Fitting a nanobody to a MerR-type protein

A helical surface with exposed leucine, isoleucine and valine poses a chemical problem: a binder has to cover those greasy side chains while accommodating the polar and charged groups beside them. That was the task for a nanobody against this target, an HTH merR-type domain-containing protein from Lysinibacillus. All structures and binding changes described here were computed, not measured.

The target sequence: MNTKAMYEKTGVSERTIQNHMKEVRYFIPGFAMNRRGNNYFTPLEAEAYYVMIRIIEETNNVKFGIRALIEYMERQRVLARINTIVNNDPF

The starting nanobody: QVQLVESGGGLVQPGGSLRLSCAASGFTFSDYNMYWVRQAPGKGPEWLSHMNGKDGTTKYTDSVKGRFTISRDNAKNTLYLQMNSLKPDDTAVYYCVAHSQENRYLNYWGQGTQVTVSS

In silico complex, binder last:
């Protein structure tokens, strides 16, 4: 989904989404970016961003939201690897 | 609201035993793949054991097979890891993990419990 679709889904303005992506990309280069360099969320990246927004709303702290996003992405990579090994199941 | 809370970690001598508990709330085991994962200092996460929440089948990584046993108590909604013949190399933070069978993006991790095996 693009930033307009994300705005429609979450109510977070496209400018705010763009500012969030700049901060996240410091830690995860290329996060929510298509081959043309435009903002684009895969299903996984959209779920990670929903976690970030929720934590920002609960804590009123963007840094806690970014940390939660990074943690979600890392945990999903771990689980994807485990599922391949244990279940022989790509999901 | 899903919550996982690990307990039962601590300091133990080599050759000792510990039982870890993972109290689950806000979900039913049958919808989830349950895992024990550990992370030693300066290392990446290591999968140890799996239980399929629906049929209760289990798997273990080779390094713990025969020493560790995953089990559950459905009445208490609690997952266990019985750890026997503990070695210094088992020193780590141990995590209980729930991964939804219906939504591959839905997963929950506990806060972790420290296990230290030292003479």

Numbering runs sequentially along each chain, without an antibody scheme. At the start, the nanobody's Y35, P45, W47, H50, K59 and W109 lay along the target's V78, L79, I82, I85 and V86. Its CDR3 loop gathered V97, H99 and N107 around target L79 and extended Y105 toward target P43 and L44. Each step made swaps in the baseline, meaning the best design so far.

Step 1 made H99W/Y105F in CDR3, and predicted binding was far weaker than the baseline's. H99 had rested against target L79 and F91, and Y105 against target P43, L44 and E47. The swaps enlarged one ring and removed a hydroxyl from the other, but no reliable bound structure emerged to show which mattered.

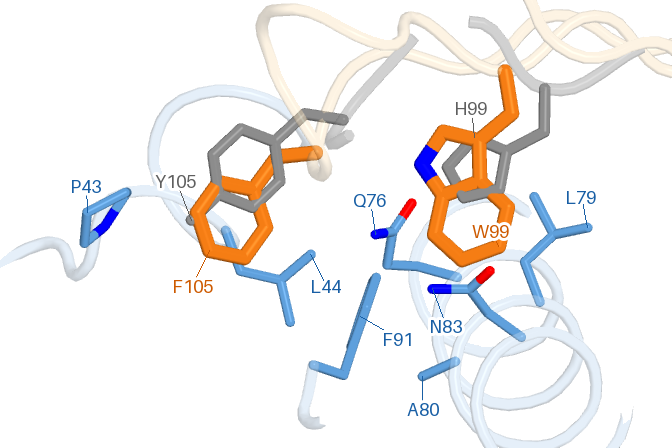
H99W/Y105F, with old side chains gray, new ones orange, and target residues including P43, L44 and L79 blue. Dashes in these pictures mark polar contacts in a single prediction; only those that persist from model to model count as bonds in the text.

In step 2, Y35I/N107M seemed to leave modelled affinity lower. In CDR1, isoleucine kept the contact with target I82 but lost tyrosine's contact with L79 and hydrogen bond to N83. Methionine spread across target R75, Q76 and L79, yet the nanobody shifted, and contacts elsewhere fell away, including its W47 against target V86.

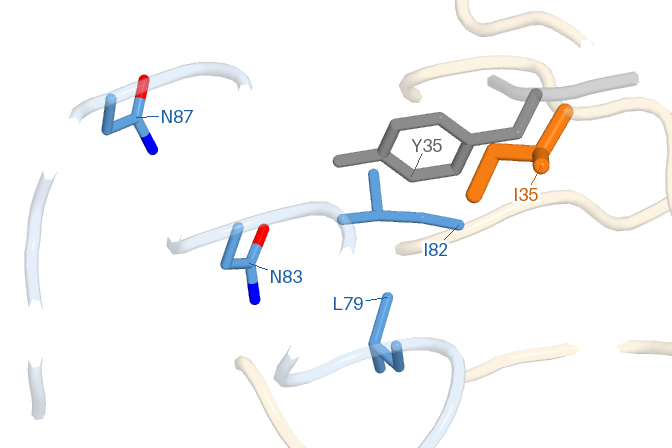
Y35I beside target L79, I82, N83 and N87.

For step 3, H99K/N107Q, expected binding was much weaker than the baseline's. Both original residues had touched target L79, and the variant could not be placed with confidence. Lysine's charge may have been a poor neighbour for that leucine, though the longer amide at 107 could also have contributed.

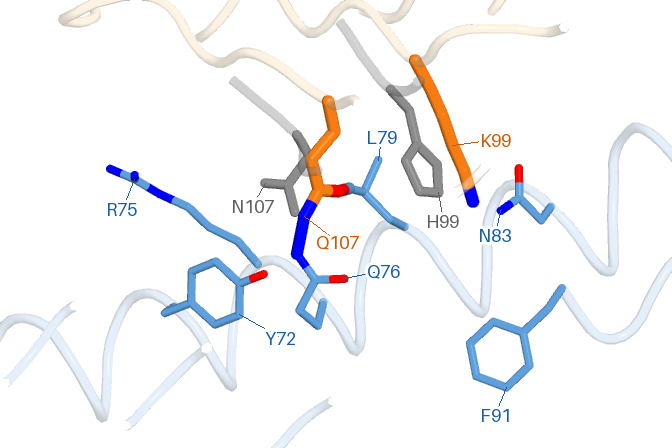
H99K/N107Q near target Q76, L79 and F91.

Under R104K/L106V, step 4, computed binding was far worse. In CDR3, R104 had lain against target F91 and hydrogen-bonded to its backbone, while L106 had no consistent partner. Lysine kept the charge without arginine's flat, hydrogen-bonding tip, but the resulting structure was too uncertain to confirm that as the cause.

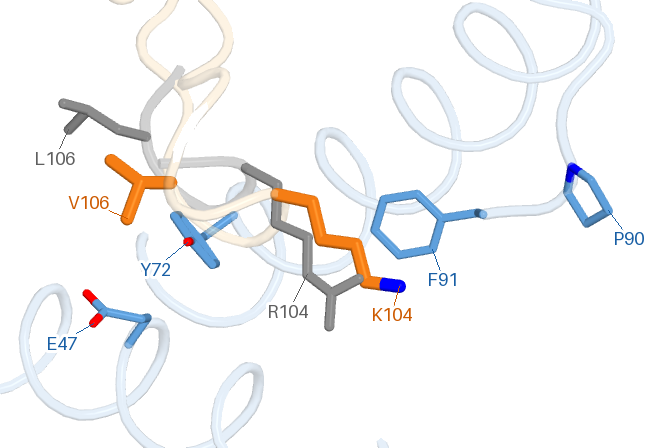
R104K/L106V with target E47, Y72, P90 and F91.

Step 5 assessed H99I/N107Q, whose predicted binding fell far below the baseline's, with no dependable placement. A hydrophobic residue beside target L79 thus fared much as lysine had. Both variants removed the ring at 99 and both carried Q107, so either feature could have been responsible.

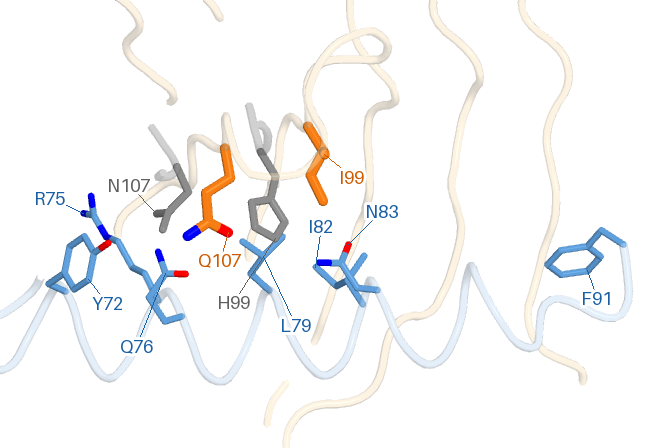
H99I/N107Q among target Q76, L79, I82 and F91.

At step 6, V97K/Y105H appeared to lower modelled affinity sharply, and the binding geometry was unresolved. V97 had made a nonpolar contact with target L79, where burying lysine would probably be costly. Histidine also offered target P43 and L44 a smaller, more polar ring.

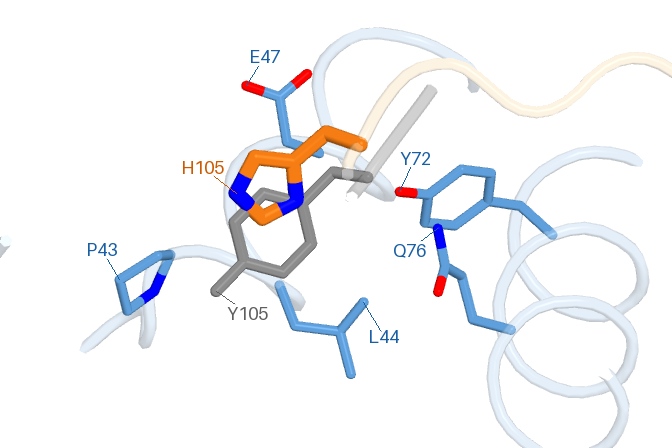
Y105H laid onto the earlier design's pose, near target P43, L44 and Y72.

For N33H/R104E in step 7, expected binding was about level with the baseline's. H33 in CDR1 gained a hydrogen bond to target N87. E104 lost the bond to target F91's backbone but still touched that residue and kept its own backbone bond to target Q76. Gain and loss may have cancelled, and the starting design remained the baseline.

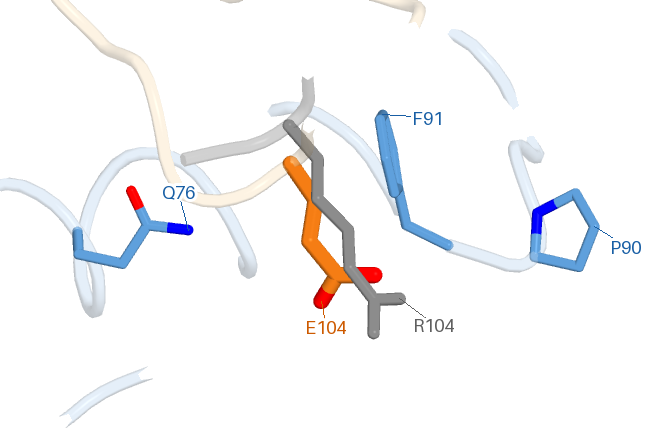
R104E alongside target Q76, P90 and F91.

Under H99W/N107H, step 8, predicted binding was better. Where N107 had touched only target L79, histidine lay against Y72, R75, Q76 and L79, hydrogen-bonding to Q76 and, through its backbone, to Y72. W99 kept target L79 and exchanged F91 for N83. Elsewhere, the nanobody's N103 gained a hydrogen bond to target E47, while its Y35 lost hold of target L79 and N83. The broader reach of the new rings plausibly outweighed the losses, and both swaps entered the baseline.

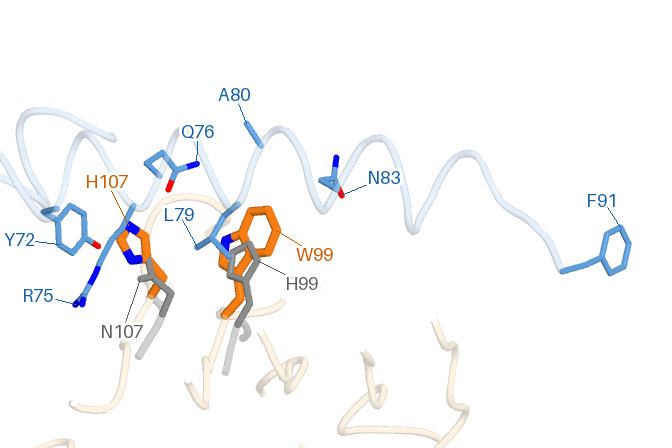
H99W/N107H with target Y72, R75, Q76, L79 and N83.

Step 9 tested E102V/Y105F, and computed binding was far weaker than the new baseline's. E102 in CDR3 had no lasting target contact, while Y105 had covered target P43 and L44. Replacing glutamate with valine might have altered the loop's shape, but there was no trustworthy complex to inspect.

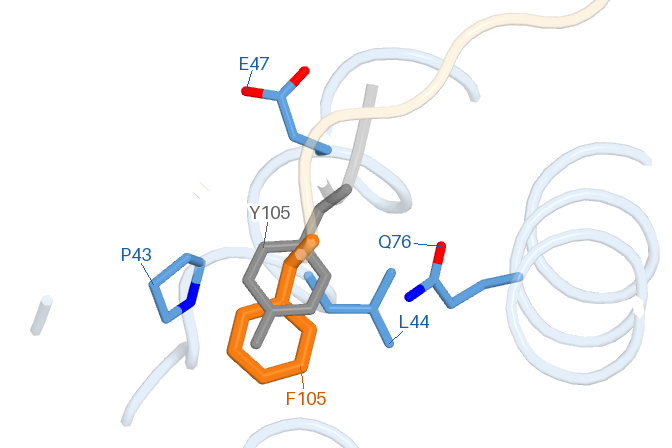
Y105F near target P43, L44, E47 and Q76.

In step 10, R104Y/L106N seemed to leave predicted affinity much lower, without a convincing bound arrangement. R104 had bonded to target Q76 through its backbone, and L106 had only grazed target E47 and Y72. Such sparse side-chain contacts explained little, though these residues may have supported the loop itself.

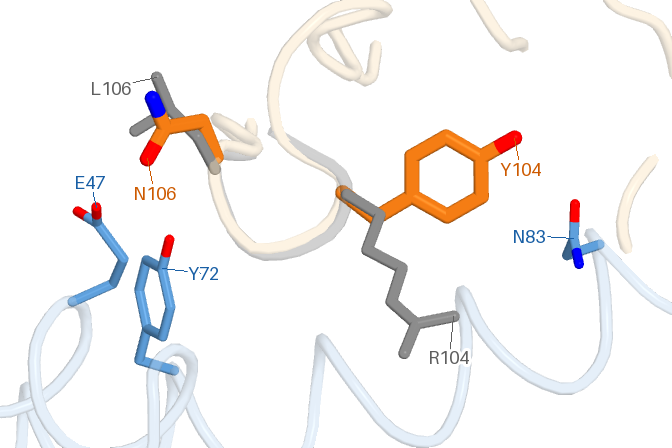
R104Y/L106N laid onto the earlier design's pose, with target E47, Y72 and N83.

For step 11, F29L/Y105F, expected binding was stronger than the baseline's, and both swaps were carried forward. Like tyrosine, F105 covered target P43 and L44 and made a backbone hydrogen bond to Y72. Position 29 in CDR1 had no regular target contact before or after. The contacts did not explain the gain, and since Y105F had fared badly in steps 1 and 9, its companion swap probably mattered.

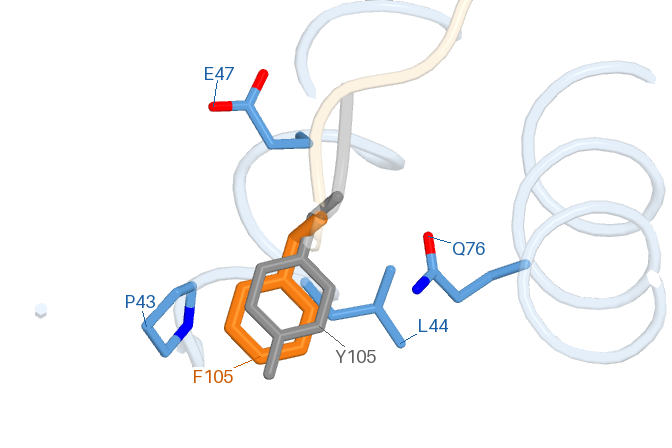
Y105F beside target P43, L44, E47 and Q76.

Under Y35K/L106I, step 12, modelled binding was far worse, and the nanobody's position was uncertain. Y35 had leaned on target I82, so the swap replaced an aromatic surface with a charged chain at a greasy spot. The changed branching at 106 could also have disturbed CDR3.

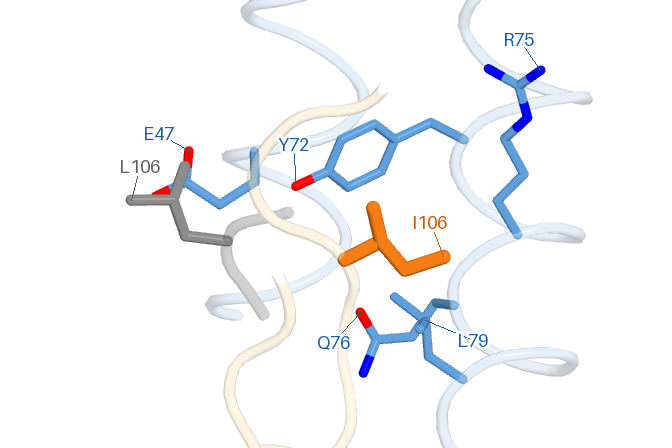
L106I laid onto the earlier design's pose, near target E47, Y72 and Q76.

Step 13 examined W99V/F105Y, whose predicted binding was weaker than the baseline's. Valine still touched target L79 but no longer reached N83. Tyrosine kept phenylalanine's contacts and added target Q76, while the nanobody's R104 lost its backbone bond to that residue. Reduced coverage at 99 was a plausible cause, though it was not isolated.

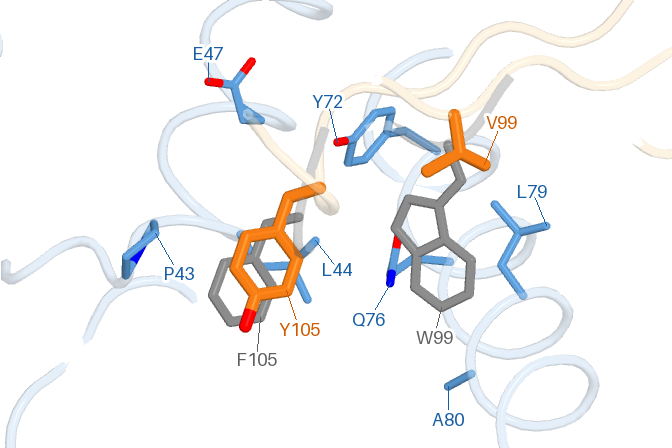
W99V/F105Y with target P43, L44, Q76 and L79.

At step 14, H50V/W99F appeared to cut computed affinity steeply, leaving no credible placement. H50 in CDR2 had sat against target V86, and W99 against target L79 and N83. Both replacements were hydrophobic but smaller, so they may have left gaps along the helix.

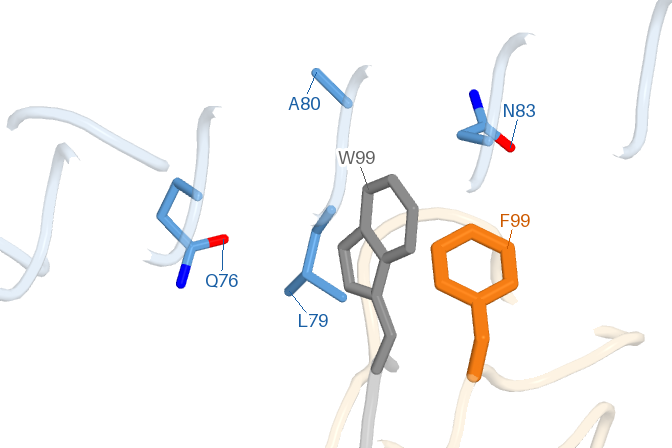
W99F near target Q76, L79, A80 and N83.

For F105V/H107F in step 15, expected binding was far weaker than the baseline's. Valine only brushed the target, losing P43 and the backbone bond to Y72. F107, whose ring could not hydrogen-bond as histidine's had, settled against target L79, A80, N83 and F91 as the nanobody moved. New hydrogen bonds formed to target N83 and N87, but apparently did not repay the losses, which included packing against I82 and I85.

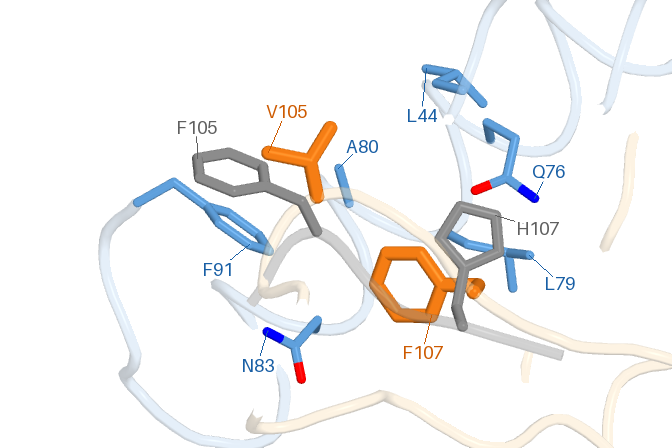
F105V/H107F with the old binder laid onto the new pose, near target L44, Q76, L79 and F91.

Under F105Y/H107N, step 16, predicted binding was much worse. Y105 added contact with target E47 and a backbone bond to Q76, but N107 retreated to target L79 alone. The nanobody's V97, N103 and R104 also lost interactions, suggesting that histidine had helped seat the surrounding loop.

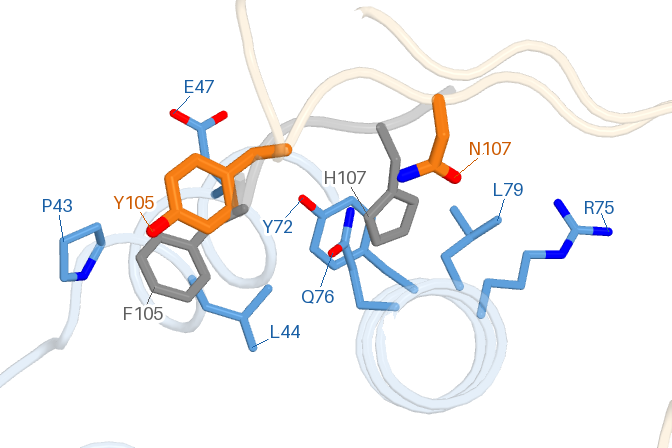
F105Y/H107N among target P43, L44, Y72, Q76 and L79.

Step 17 made V97I/L106N, and modelled binding fell far below the baseline's, with no well-defined complex. Isoleucine may have crowded target L79, which valine had already reached. Alternatively, polar asparagine at 106, also present in step 10, may have unsettled the loop.

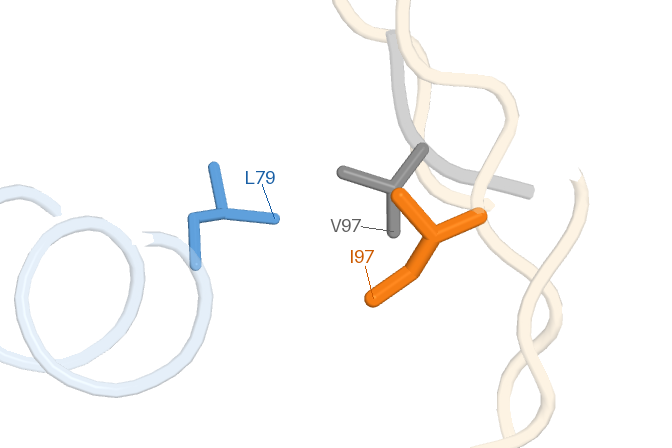
V97I beside target L79.

The best design overall came from step 11. It carried F29L/H99W/Y105F/N107H, had a confidently modelled interface, and was predicted to bind far better than the starting nanobody.

Its sequence: QVQLVESGGGLVQPGGSLRLSCAASGFTLSDYNMYWVRQAPGKGPEWLSHMNGKDGTTKYTDSVKGRFTISRDNAKNTLYLQMNSLKPDDTAVYYCVAWSQENRFLHYWGQGTQVTVSS

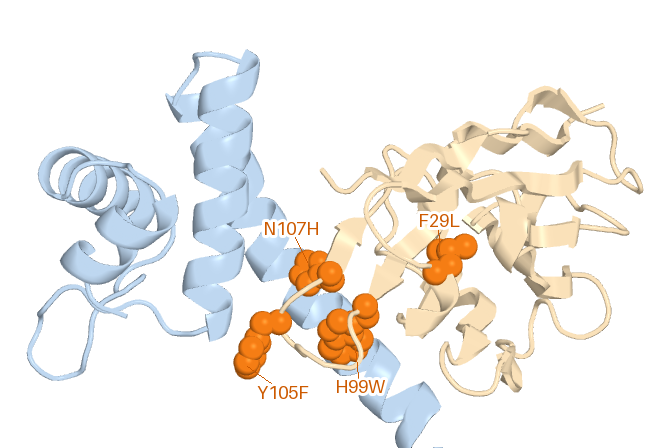
The whole final complex, with the target pale blue, the binder pale orange, and side chains that differ from the start as orange spheres.

The predictions favored broad cover for the target's hydrophobic helix: binder Y35 and W47 over target I82, H50 and K59 at target V86, P45 and W109 at target V78, and a compact V97 at target L79. In CDR3, they favored a large aromatic at 99 together with histidine at 107, whose ring could both pack and hydrogen-bond at the target's polar Q76. Binder position 105 did best with a six-membered aromatic ring over target P43 and L44, while N103 and the backbone of R104 supplied hydrogen bonds nearby.

The predictions disfavored variants with lysine at binder positions 35, 97 or 99, smaller side chains at 35 or 50, histidine or valine at 105, or a replacement for the lightly engaged L106. Because the swaps came in pairs, these were patterns and not verdicts on single residues, but they pointed toward keeping rings over the greasy patches and hydrogen-bonding groups along their edges.